The target is the DUF4178 domain-containing protein from Pseudomonadota, and the binder is a 63-residue minibinder.

Target sequence: MQIVLERGVDDIVFGMTEAELVTLLGEPDKVESDSEYGITRLFYYKRKLVLNIEDSNDSCLGWLEVHNHQARWLGLNPWTLAPDILLARLGHYLHDTYAVDDYGGMESYNFDRYWLELQYVLGDLSAFNFGVTYGADDRPLWPPR

Starting binder sequence: MRRRLTDEETEGFFRRIARASEILRRVRREYRESGFNPIYRRKIIRILQYIQEQIEAFEEASR

Predicted starting complex, target first:
């Protein structure tokens, strides 16, 4: 499983519709919808992925959560790296710095410009969350398919 | 195998929910002040999911 920032994971690409994702992956194990925030979440338990479809983005995949600790980014496994090493490598790659939110049992490290969040639970990376970036006029920069 | 929550474990759930609620309040303010920048809407959703996860974990552990 390969994480590609700004694009997606493997053949899963930002901008895909729910129908395209179901064709690619099969029926999700669970679907949650939140009409207040206009989001539909598709859960794939074996893949350890959560796919977030956003109504504000023409009901397309806009961001996703990687809970699969076998996933790789640029040939690295983020779950095996020390937190300070992973954060430094991301910072150098993105030419950006992170902000931290401490929830008292989970720490959220955010590279907001790149729509990237790392969730640490008790010092261990739990989830690698990222989405499509936005350009001028707050429109998503959909990667090519 | 079910076991009863300790007072420390129970307090931990409520503390984490309280912290998340504080962060949520700040991020909702930032969302409005930014002219509704989508980054804050995604943050709000993640915070709400975290709160729901803590509530569900507490309910499961309290059975």
């Amino acid at each position: 499983m390969q994480i590609v920032l700004e694009r997606g994971v493997d053949d899963i690409v930002f901008g895909m519709t729910e129908a395209e994702l179901v064709t690619l992956l099969g029926e999700p194990d669970k679907v949650e919808s939140d009409s207040e925030y206009g989001i539909t979440r598709l859960f794939y338990y074996k893949r350890k992925l959560v796919l977030n479809i956003e109504d504000s983005n023409d009901s397309c995949l806009g961001w996703l959560e990687v809970h699969n600790h076998q996933a790789r980014w640029l040939g690295l496994n983020p779950w095996t790296l020390a937190p300070d090493i992973l954060l430094a490598r991301l910072g150098h790659y993105l030419h950006d710095t992170y902000a931290v939110d401490d929830y008292g049992g989970m720490e959220s490290y955010n590279f907001d410009r790149y729509w990237l969040e790392l969730q640490y639970v008790l010092g261990d990376l739990s989830a690698f969350n990222f989405g499509v970036t936005y350009g001028a006029d707050d429109r998503p920069l959909w990667p090519p398919r | 195998m079910r076991r009863r929550l300790t007072d420390e474990e129970t307090e931990g759930f409520f503390r984490r929910i309280a912290r998340a609620s504080e962060i949520l309040r700040r991020v909702r303010r930032e969302y409005r002040e930014s002219g509704f920048n989508p980054i804050y809407r995604r943050k709000i959703i993640r915070i709400l999911q975290y709160i729901q996860e803590q509530i569900e974990a507490f309910e499961e552990a309290s059975r």

The structures are computed models, and the verdicts on binding rest on predicted interface scores, not on affinities measured at the bench.

The first mutant combined three replacements in the starting binder: R19K in helix 1, N37H in the loop between the helices, and R41E in helix 2. It was expected to be a stronger binder than the start, so all three were carried forward. K19 kept the salt bridge to the target's D102 and the packing on Y103 and G104, as expected when one positive side chain replaces another. N37 had made no steady contact, whereas H37 hydrogen-bonded to and packed on the target's D138. R41 had packed on the target's Y37 and hydrogen-bonded to S56; E41 was left with only a marginal contact to S56. The new loop contact may have helped, but the three changes were not separated.

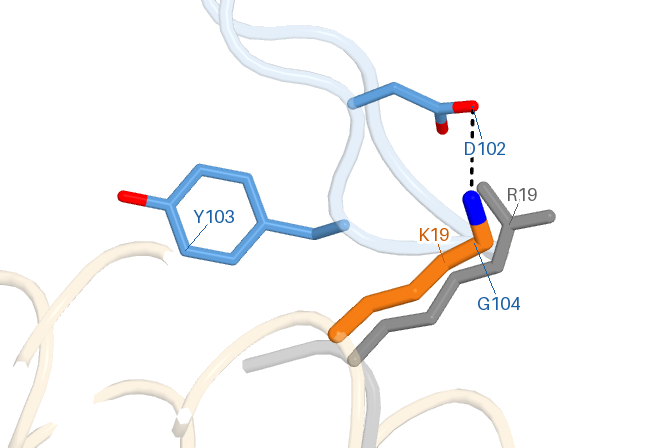
Close-up of R19K with the target's D102, Y103 and G104; the old side chain is gray, the new one orange and the target's residues blue. Each close-up shows one of several predicted models, with close polar atoms joined by dashes; the text counts only contacts that most of the models share.

The next mutant took the best design so far and added R28L in helix 1 with E41F and I44Q in helix 2. By the model it was far less likely to bind, and the best design stayed as it was. R28 and I44 had lain at the edge of the target's Y37, and E41 near S56. With the replacements, the model no longer placed the binder with confidence, so no new contacts can be read. Putting polar glutamine in place of greasy isoleucine beside an aromatic ring may have hurt, but any of the three could be responsible.

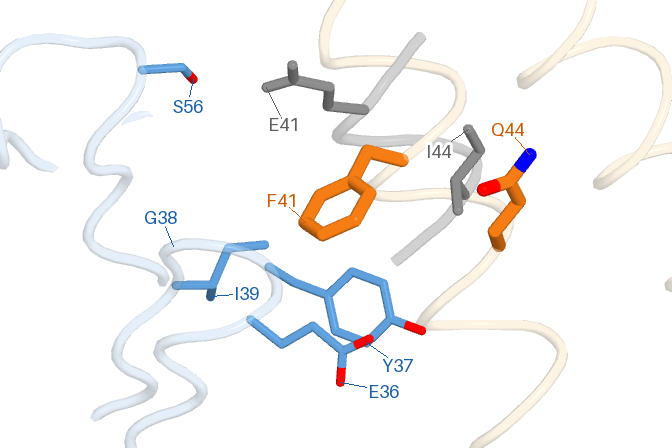
Close-up of E41F and I44Q, with the target's E36, Y37, G38, I39 and S56.

Y50W, a single replacement in helix 2, came next. The prediction barely moved, and Y50 was kept. The tyrosine's side chain had hydrogen-bonded to the backbone of the target's Y103 while packing on Y103 and M106. Tryptophan gave up that bond but still packed on both residues and reached G105 as well. Its larger aromatic surface probably made up for the lost polar contact.

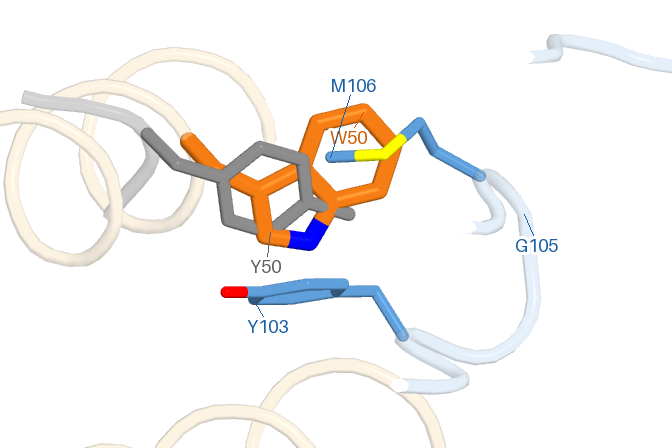
Close-up of Y50W, with the target's Y103, G105 and M106.

R42T changed one residue in helix 2, and the resulting mutant was expected to be a much weaker binder; R42 stayed. This arginine had formed a salt bridge with the target's E54, hydrogen-bonded to the backbone of G62 and V132, and packed on W63 and W115. The threonine mutant had no reliable predicted placement. Threonine is short and uncharged, so it probably could not replace either the charge pairing or the reach.

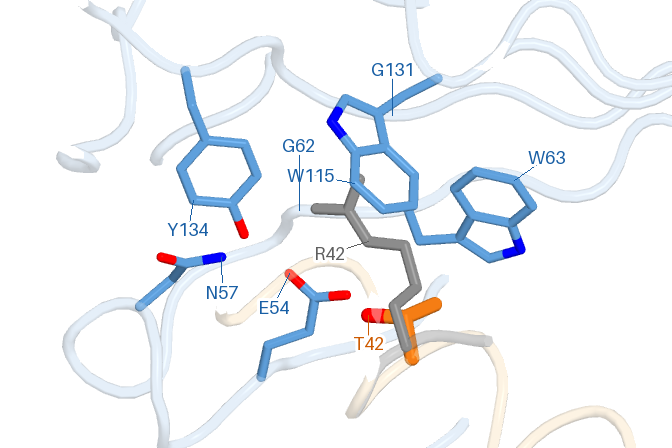
Close-up of R42T laid onto the earlier design's pose, with the target's E54, N57, G62, W63, W115, G131 and Y134.

In helix 1, R16D reversed a charge, yet the model saw no clear difference in binding, and R16 was retained. The arginine had packed on the target's G104 and G105. Aspartate still packed on G104 and hydrogen-bonded to the backbone of G105, although Y50 lost its bond to the backbone of Y103. Glycines carry no side-chain charge, which may be why either sign was tolerated here.

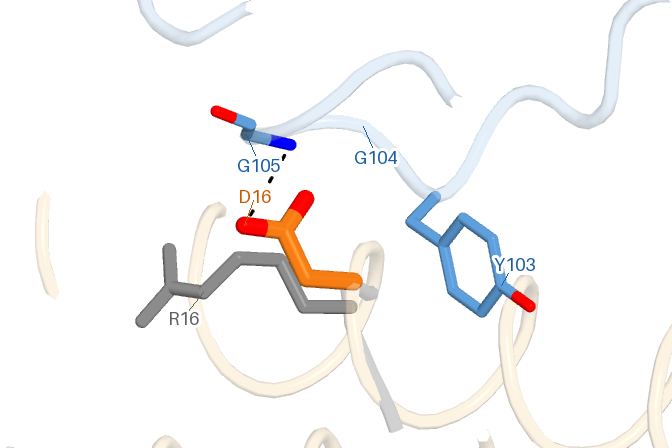
Close-up of R16D, with the target's Y103, G104 and G105.

Another mutant joined R16L in helix 1 to L48F and Y50F in helix 2. It was predicted to bind far less well, and none of the three was kept. In the best design so far, R16 lay on the target's G104 and G105, L48 on Y37, and Y50 on Y103 and M106. The model lost confidence in how the mutant docked. Phenylalanine cannot make tyrosine's hydrogen bond, but Y50W had lost that bond at little cost, so its absence alone is a poor explanation. The cause remains open.

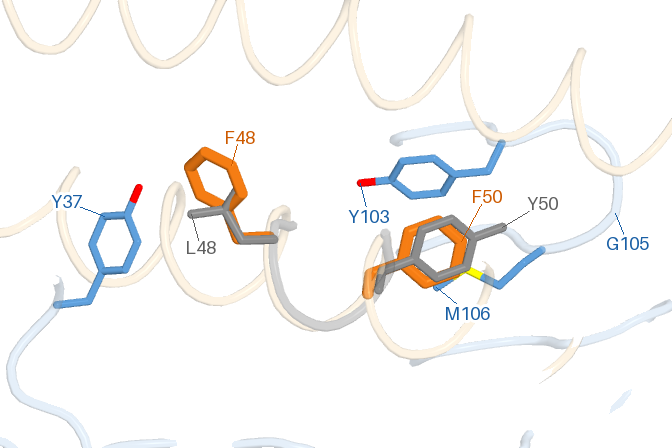
Close-up of L48F and Y50F, with the target's Y37, Y103, G105 and M106.

R42L returned to the helix 2 arginine. This mutant, too, was expected to be a much weaker binder, and the arginine stayed. Leucine is bulkier than threonine and greasy enough to sit against the target's W63 and W115, but it cannot pair with E54 or hydrogen-bond to the backbone of G62 and V132. Again there was no trustworthy pose, which suggests that greasy bulk does not substitute for the arginine's charge and polarity.

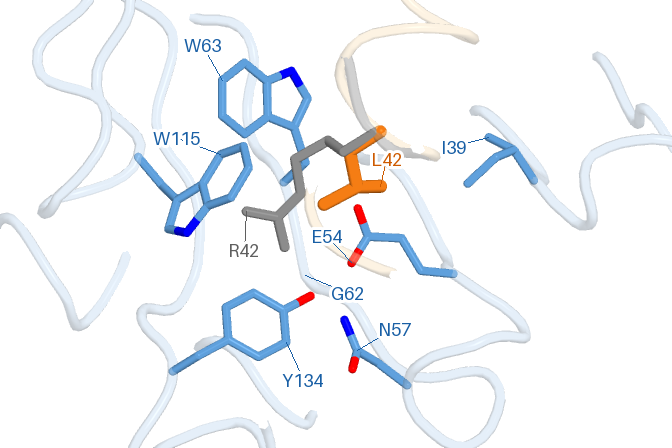
Close-up of R42L laid onto the earlier design's pose, with the target's I39, E54, N57, G62, W63, W115 and Y134.

R28N in helix 1 and R46Y in helix 2 were then made together. The pair was far less likely to bind, by the model, and was dropped. R28 had only grazed the target's Y37. R46 did more: it formed salt bridges with E65 and E117 and packed on W63 and E65, despite the like charge of the target's R41 nearby. Tyrosine cannot form those salt bridges, a likely source of the loss, though the two replacements were never tested apart and the predicted docking was unreliable.

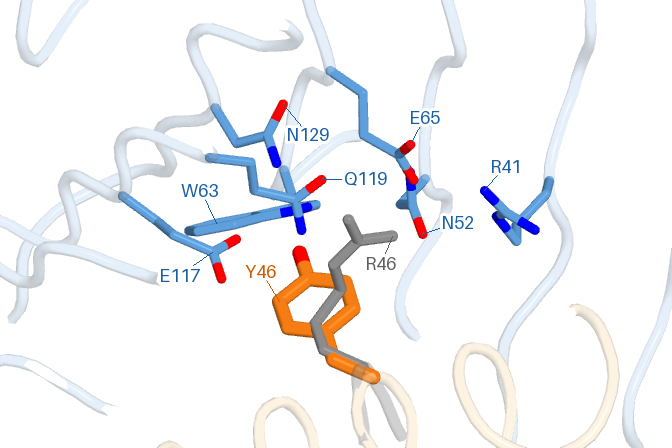
Close-up of R46Y laid onto the earlier design's pose, with the target's R41, N52, W63, E65, E117, Q119 and N129.

I39A trimmed a side chain near the start of helix 2. The mutant was expected to be a stronger binder, and it became the best design so far. Isoleucine had packed on the target's W115 and Y134, and the smaller alanine still touched both. Around it, Y40 now packed on W115, E41 hydrogen-bonded to S56 and R42 hydrogen-bonded to Y134, while K19 lost its packing on G104. A smaller residue probably let its neighbors settle closer to the target.

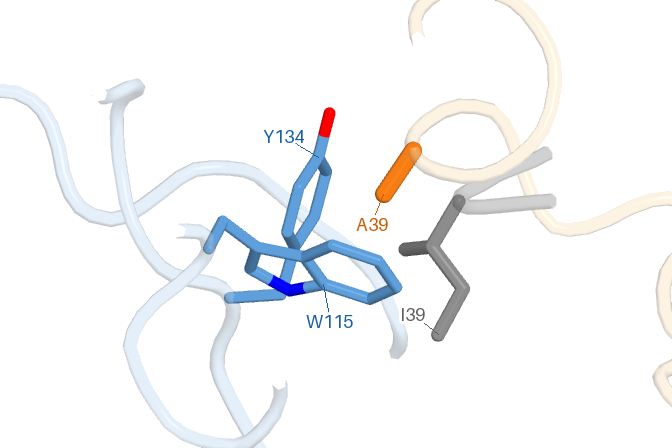
Close-up of I39A, with the target's W115 and Y134.

Position 39 changed again in a mutant pairing A39E with S21A in helix 1. Its predicted binding was much weaker, and A39 stayed. S21 had no steady contact before or after, so it offers little explanation. E39 kept its packing on the target's W115 but not on Y134, and R42 lost its hydrogen bond to Y134. A large charged side chain seems a poor fit against these aromatic residues, although the contact changes look small for so large a drop.

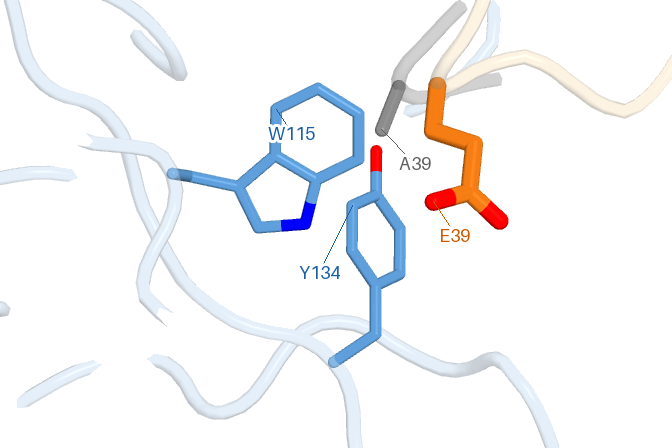
Close-up of A39E, with the target's W115 and Y134.

Three helix 2 replacements, E41Q, I45M and Y50H, made up the following mutant. It was expected to be a weaker binder, and the best design so far was unchanged. Q41 still packed on the target's Y37 but lost the hydrogen bond to S56. M45 kept isoleucine's contacts with D34, Y37 and I39. H50 packed on Y103 and M106 without the bond to the backbone of Y103. The lost polar contacts may have contributed, but the test does not assign the blame.

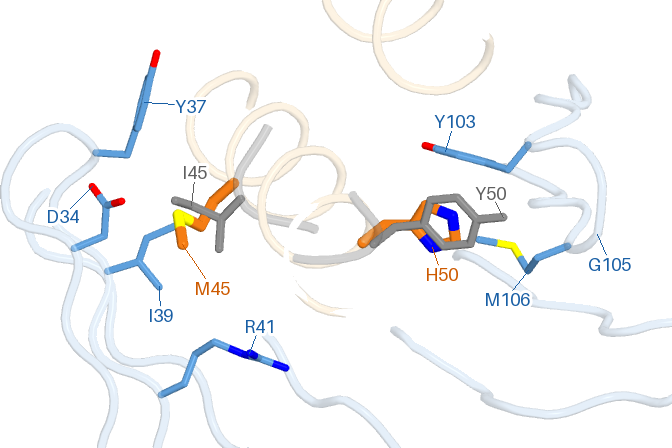
Close-up of I45M and Y50H, with the target's D34, Y37, I39, R41, Y103, G105 and M106.

I23E in helix 1 was combined with A39R in helix 2. The model made this mutant far less likely to bind, and both were discarded. I23 had packed on the target's D101 and Y103; E23 kept Y103 but set a negative charge near negative D101, where repulsion is expected. K19 also lost its salt bridge with D102. Meanwhile R39 held W115 and lost Y134, so either replacement could have done harm.

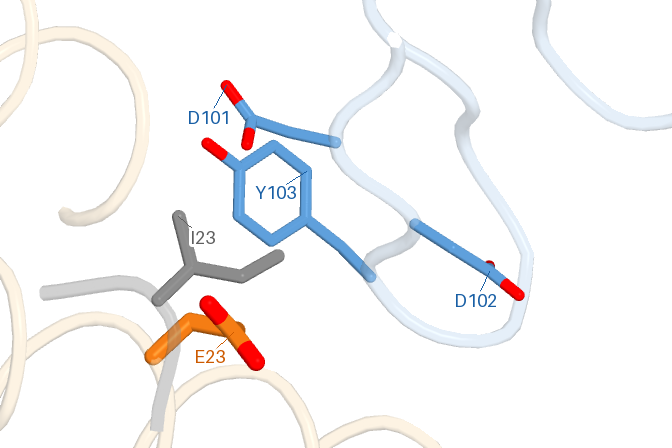
Close-up of I23E, with the target's D101, D102 and Y103.

P38V, R42Y and Q49W, all in helix 2, formed the next mutant. It was predicted to be a much weaker binder, and the three original residues remained. P38 had packed on the target's S56, and Q49 had packed on and hydrogen-bonded to the target's R41. R42 had held E54 by a salt bridge, along with its bonds to Y134 and the backbone of G62 and V132. Tyrosine has no positive charge for E54, a plausible weakness, but the docking was too uncertain to divide the loss.

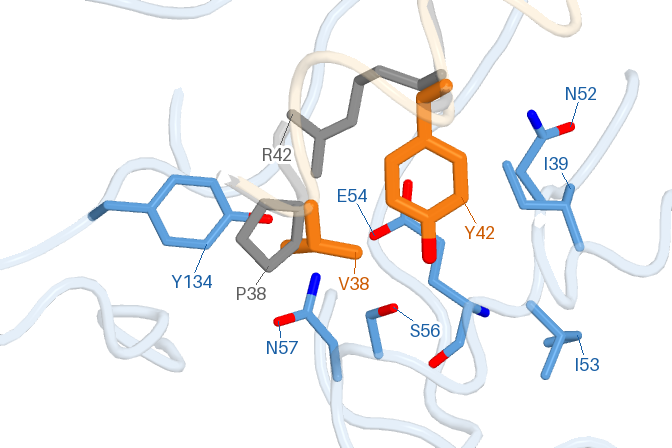
Close-up of P38V and R42Y laid onto the earlier design's pose, with the target's I39, N52, I53, E54, S56, N57 and Y134.

Y50W was tried again, now alongside A39. Once more the predicted binding stayed about level, and Y50 was kept. Tryptophan packed on the target's Y103, G105 and M106 but gave up tyrosine's hydrogen bond to the backbone of Y103. As before, broad aromatic packing seems to have offset that loss.

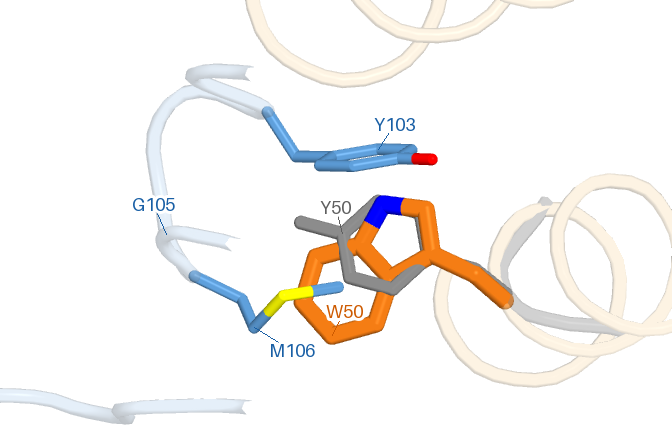
Close-up of Y50W in the later design, with the target's Y103, G105 and M106.

P38I tested the proline at the start of helix 2 alone. The mutant was expected to bind more weakly, and P38 remained. Isoleucine kept the packing on the target's S56 and added Y134, yet H37 lost Y134, Y40 lost W115 and E41 lost its hydrogen bond to S56. The bulkier side chain may have disturbed its neighbors.

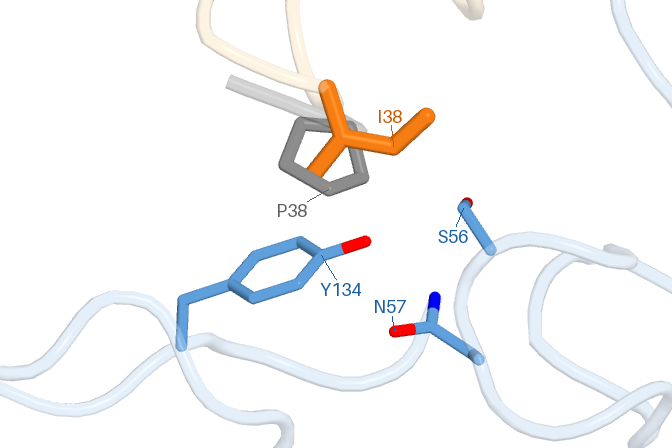
Close-up of P38I, with the target's S56, N57 and Y134.

P38A and K43E were introduced together in helix 2. By the model, this mutant was far less likely to bind, and neither was retained. K43 had formed a salt bridge with the target's D112 and packed on W115. Glutamate would put negative charge beside negative D112, which probably hurt, though P38A may have added to it and no dependable pose emerged.

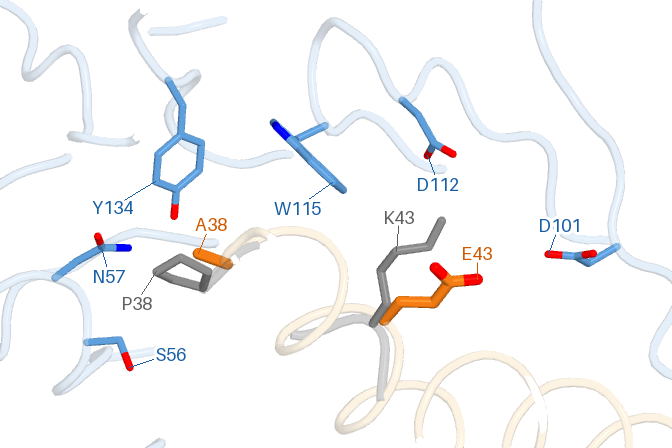
Close-up of P38A and K43E laid onto the earlier design's pose, with the target's S56, N57, D101, D112, W115 and Y134.

A20G in helix 1 and R42Q in helix 2 came as a pair. The mutant was expected to be a much weaker binder, so A20 and R42 stayed. A20 had packed on the target's Y103. Glutamine is polar but uncharged, so it could not keep R42's salt bridge with E54. That fits the earlier failures at this position, but A20G was not tested separately, and the model again gave no firm placement.

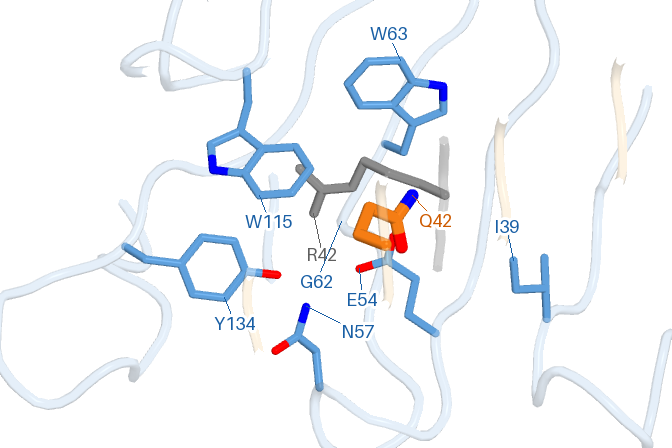
Close-up of R42Q, with the target's I39, E54, N57, G62, W63, W115 and Y134.

A39G and Q52R, both in helix 2, followed. This mutant was more likely to bind, by the model, and both replacements were carried forward. G39 only skimmed the target's W115 and Y134. Q52 had made no steady contact, whereas R52 formed a salt bridge with E32. H37 now packed on W115, P38 moved its packing from S56 to Y134, and R42 also packed on G131. The new charge pair is a likely benefit, but the share owed to glycine is unknown.

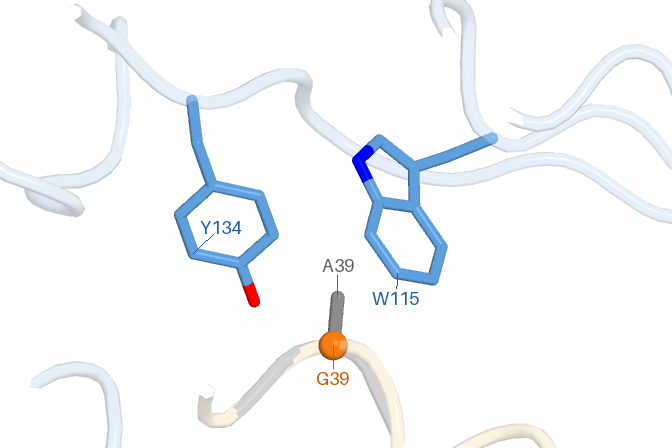
Close-up of A39G, with the target's W115 and Y134.

That last mutant was the best design overall, predicted to be a far stronger binder than the start. It carries R19K, N37H, I39G, R41E and Q52R.

Final binder sequence: MRRRLTDEETEGFFRRIAKASEILRRVRREYRESGFHPGYERKIIRILQYIREQIEAFEEASR

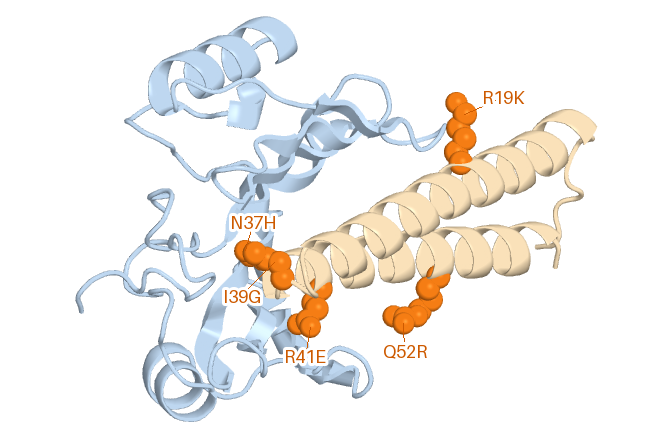
The whole final complex, with the target pale blue, the binder pale orange and the side chains that differ from the start shown as orange spheres.

What the predictions favor on this target is, above all, arginine at 42, where it meets E54, W63, Y134 and the backbone of G62 and V132. Threonine and leucine each failed there alone, and tyrosine and glutamine failed in company. Positive side chains also suit the acidic residues around the site: K19 by D102, R26 by D101, K43 by D112, R46 by E65 and R52 by E32. The losses with K43E and R46Y agree, though each came with another replacement.

Position 39, facing W115 and Y134, favors a small residue: alanine improved on isoleucine by itself, glycine did well alongside Q52R, and glutamate and arginine sat in mutants that fell sharply. Proline is the safer choice at 38, since isoleucine alone weakened the prediction. Position 50 wants a broad aromatic side chain against Y103 and M106, with tyrosine and tryptophan about equal. Position 16 tolerates arginine or aspartate. Greasy residues at 23, 44 and 45 suit Y103, Y37 and I39, and the predictions advise against adding negative charge near D101 or D112.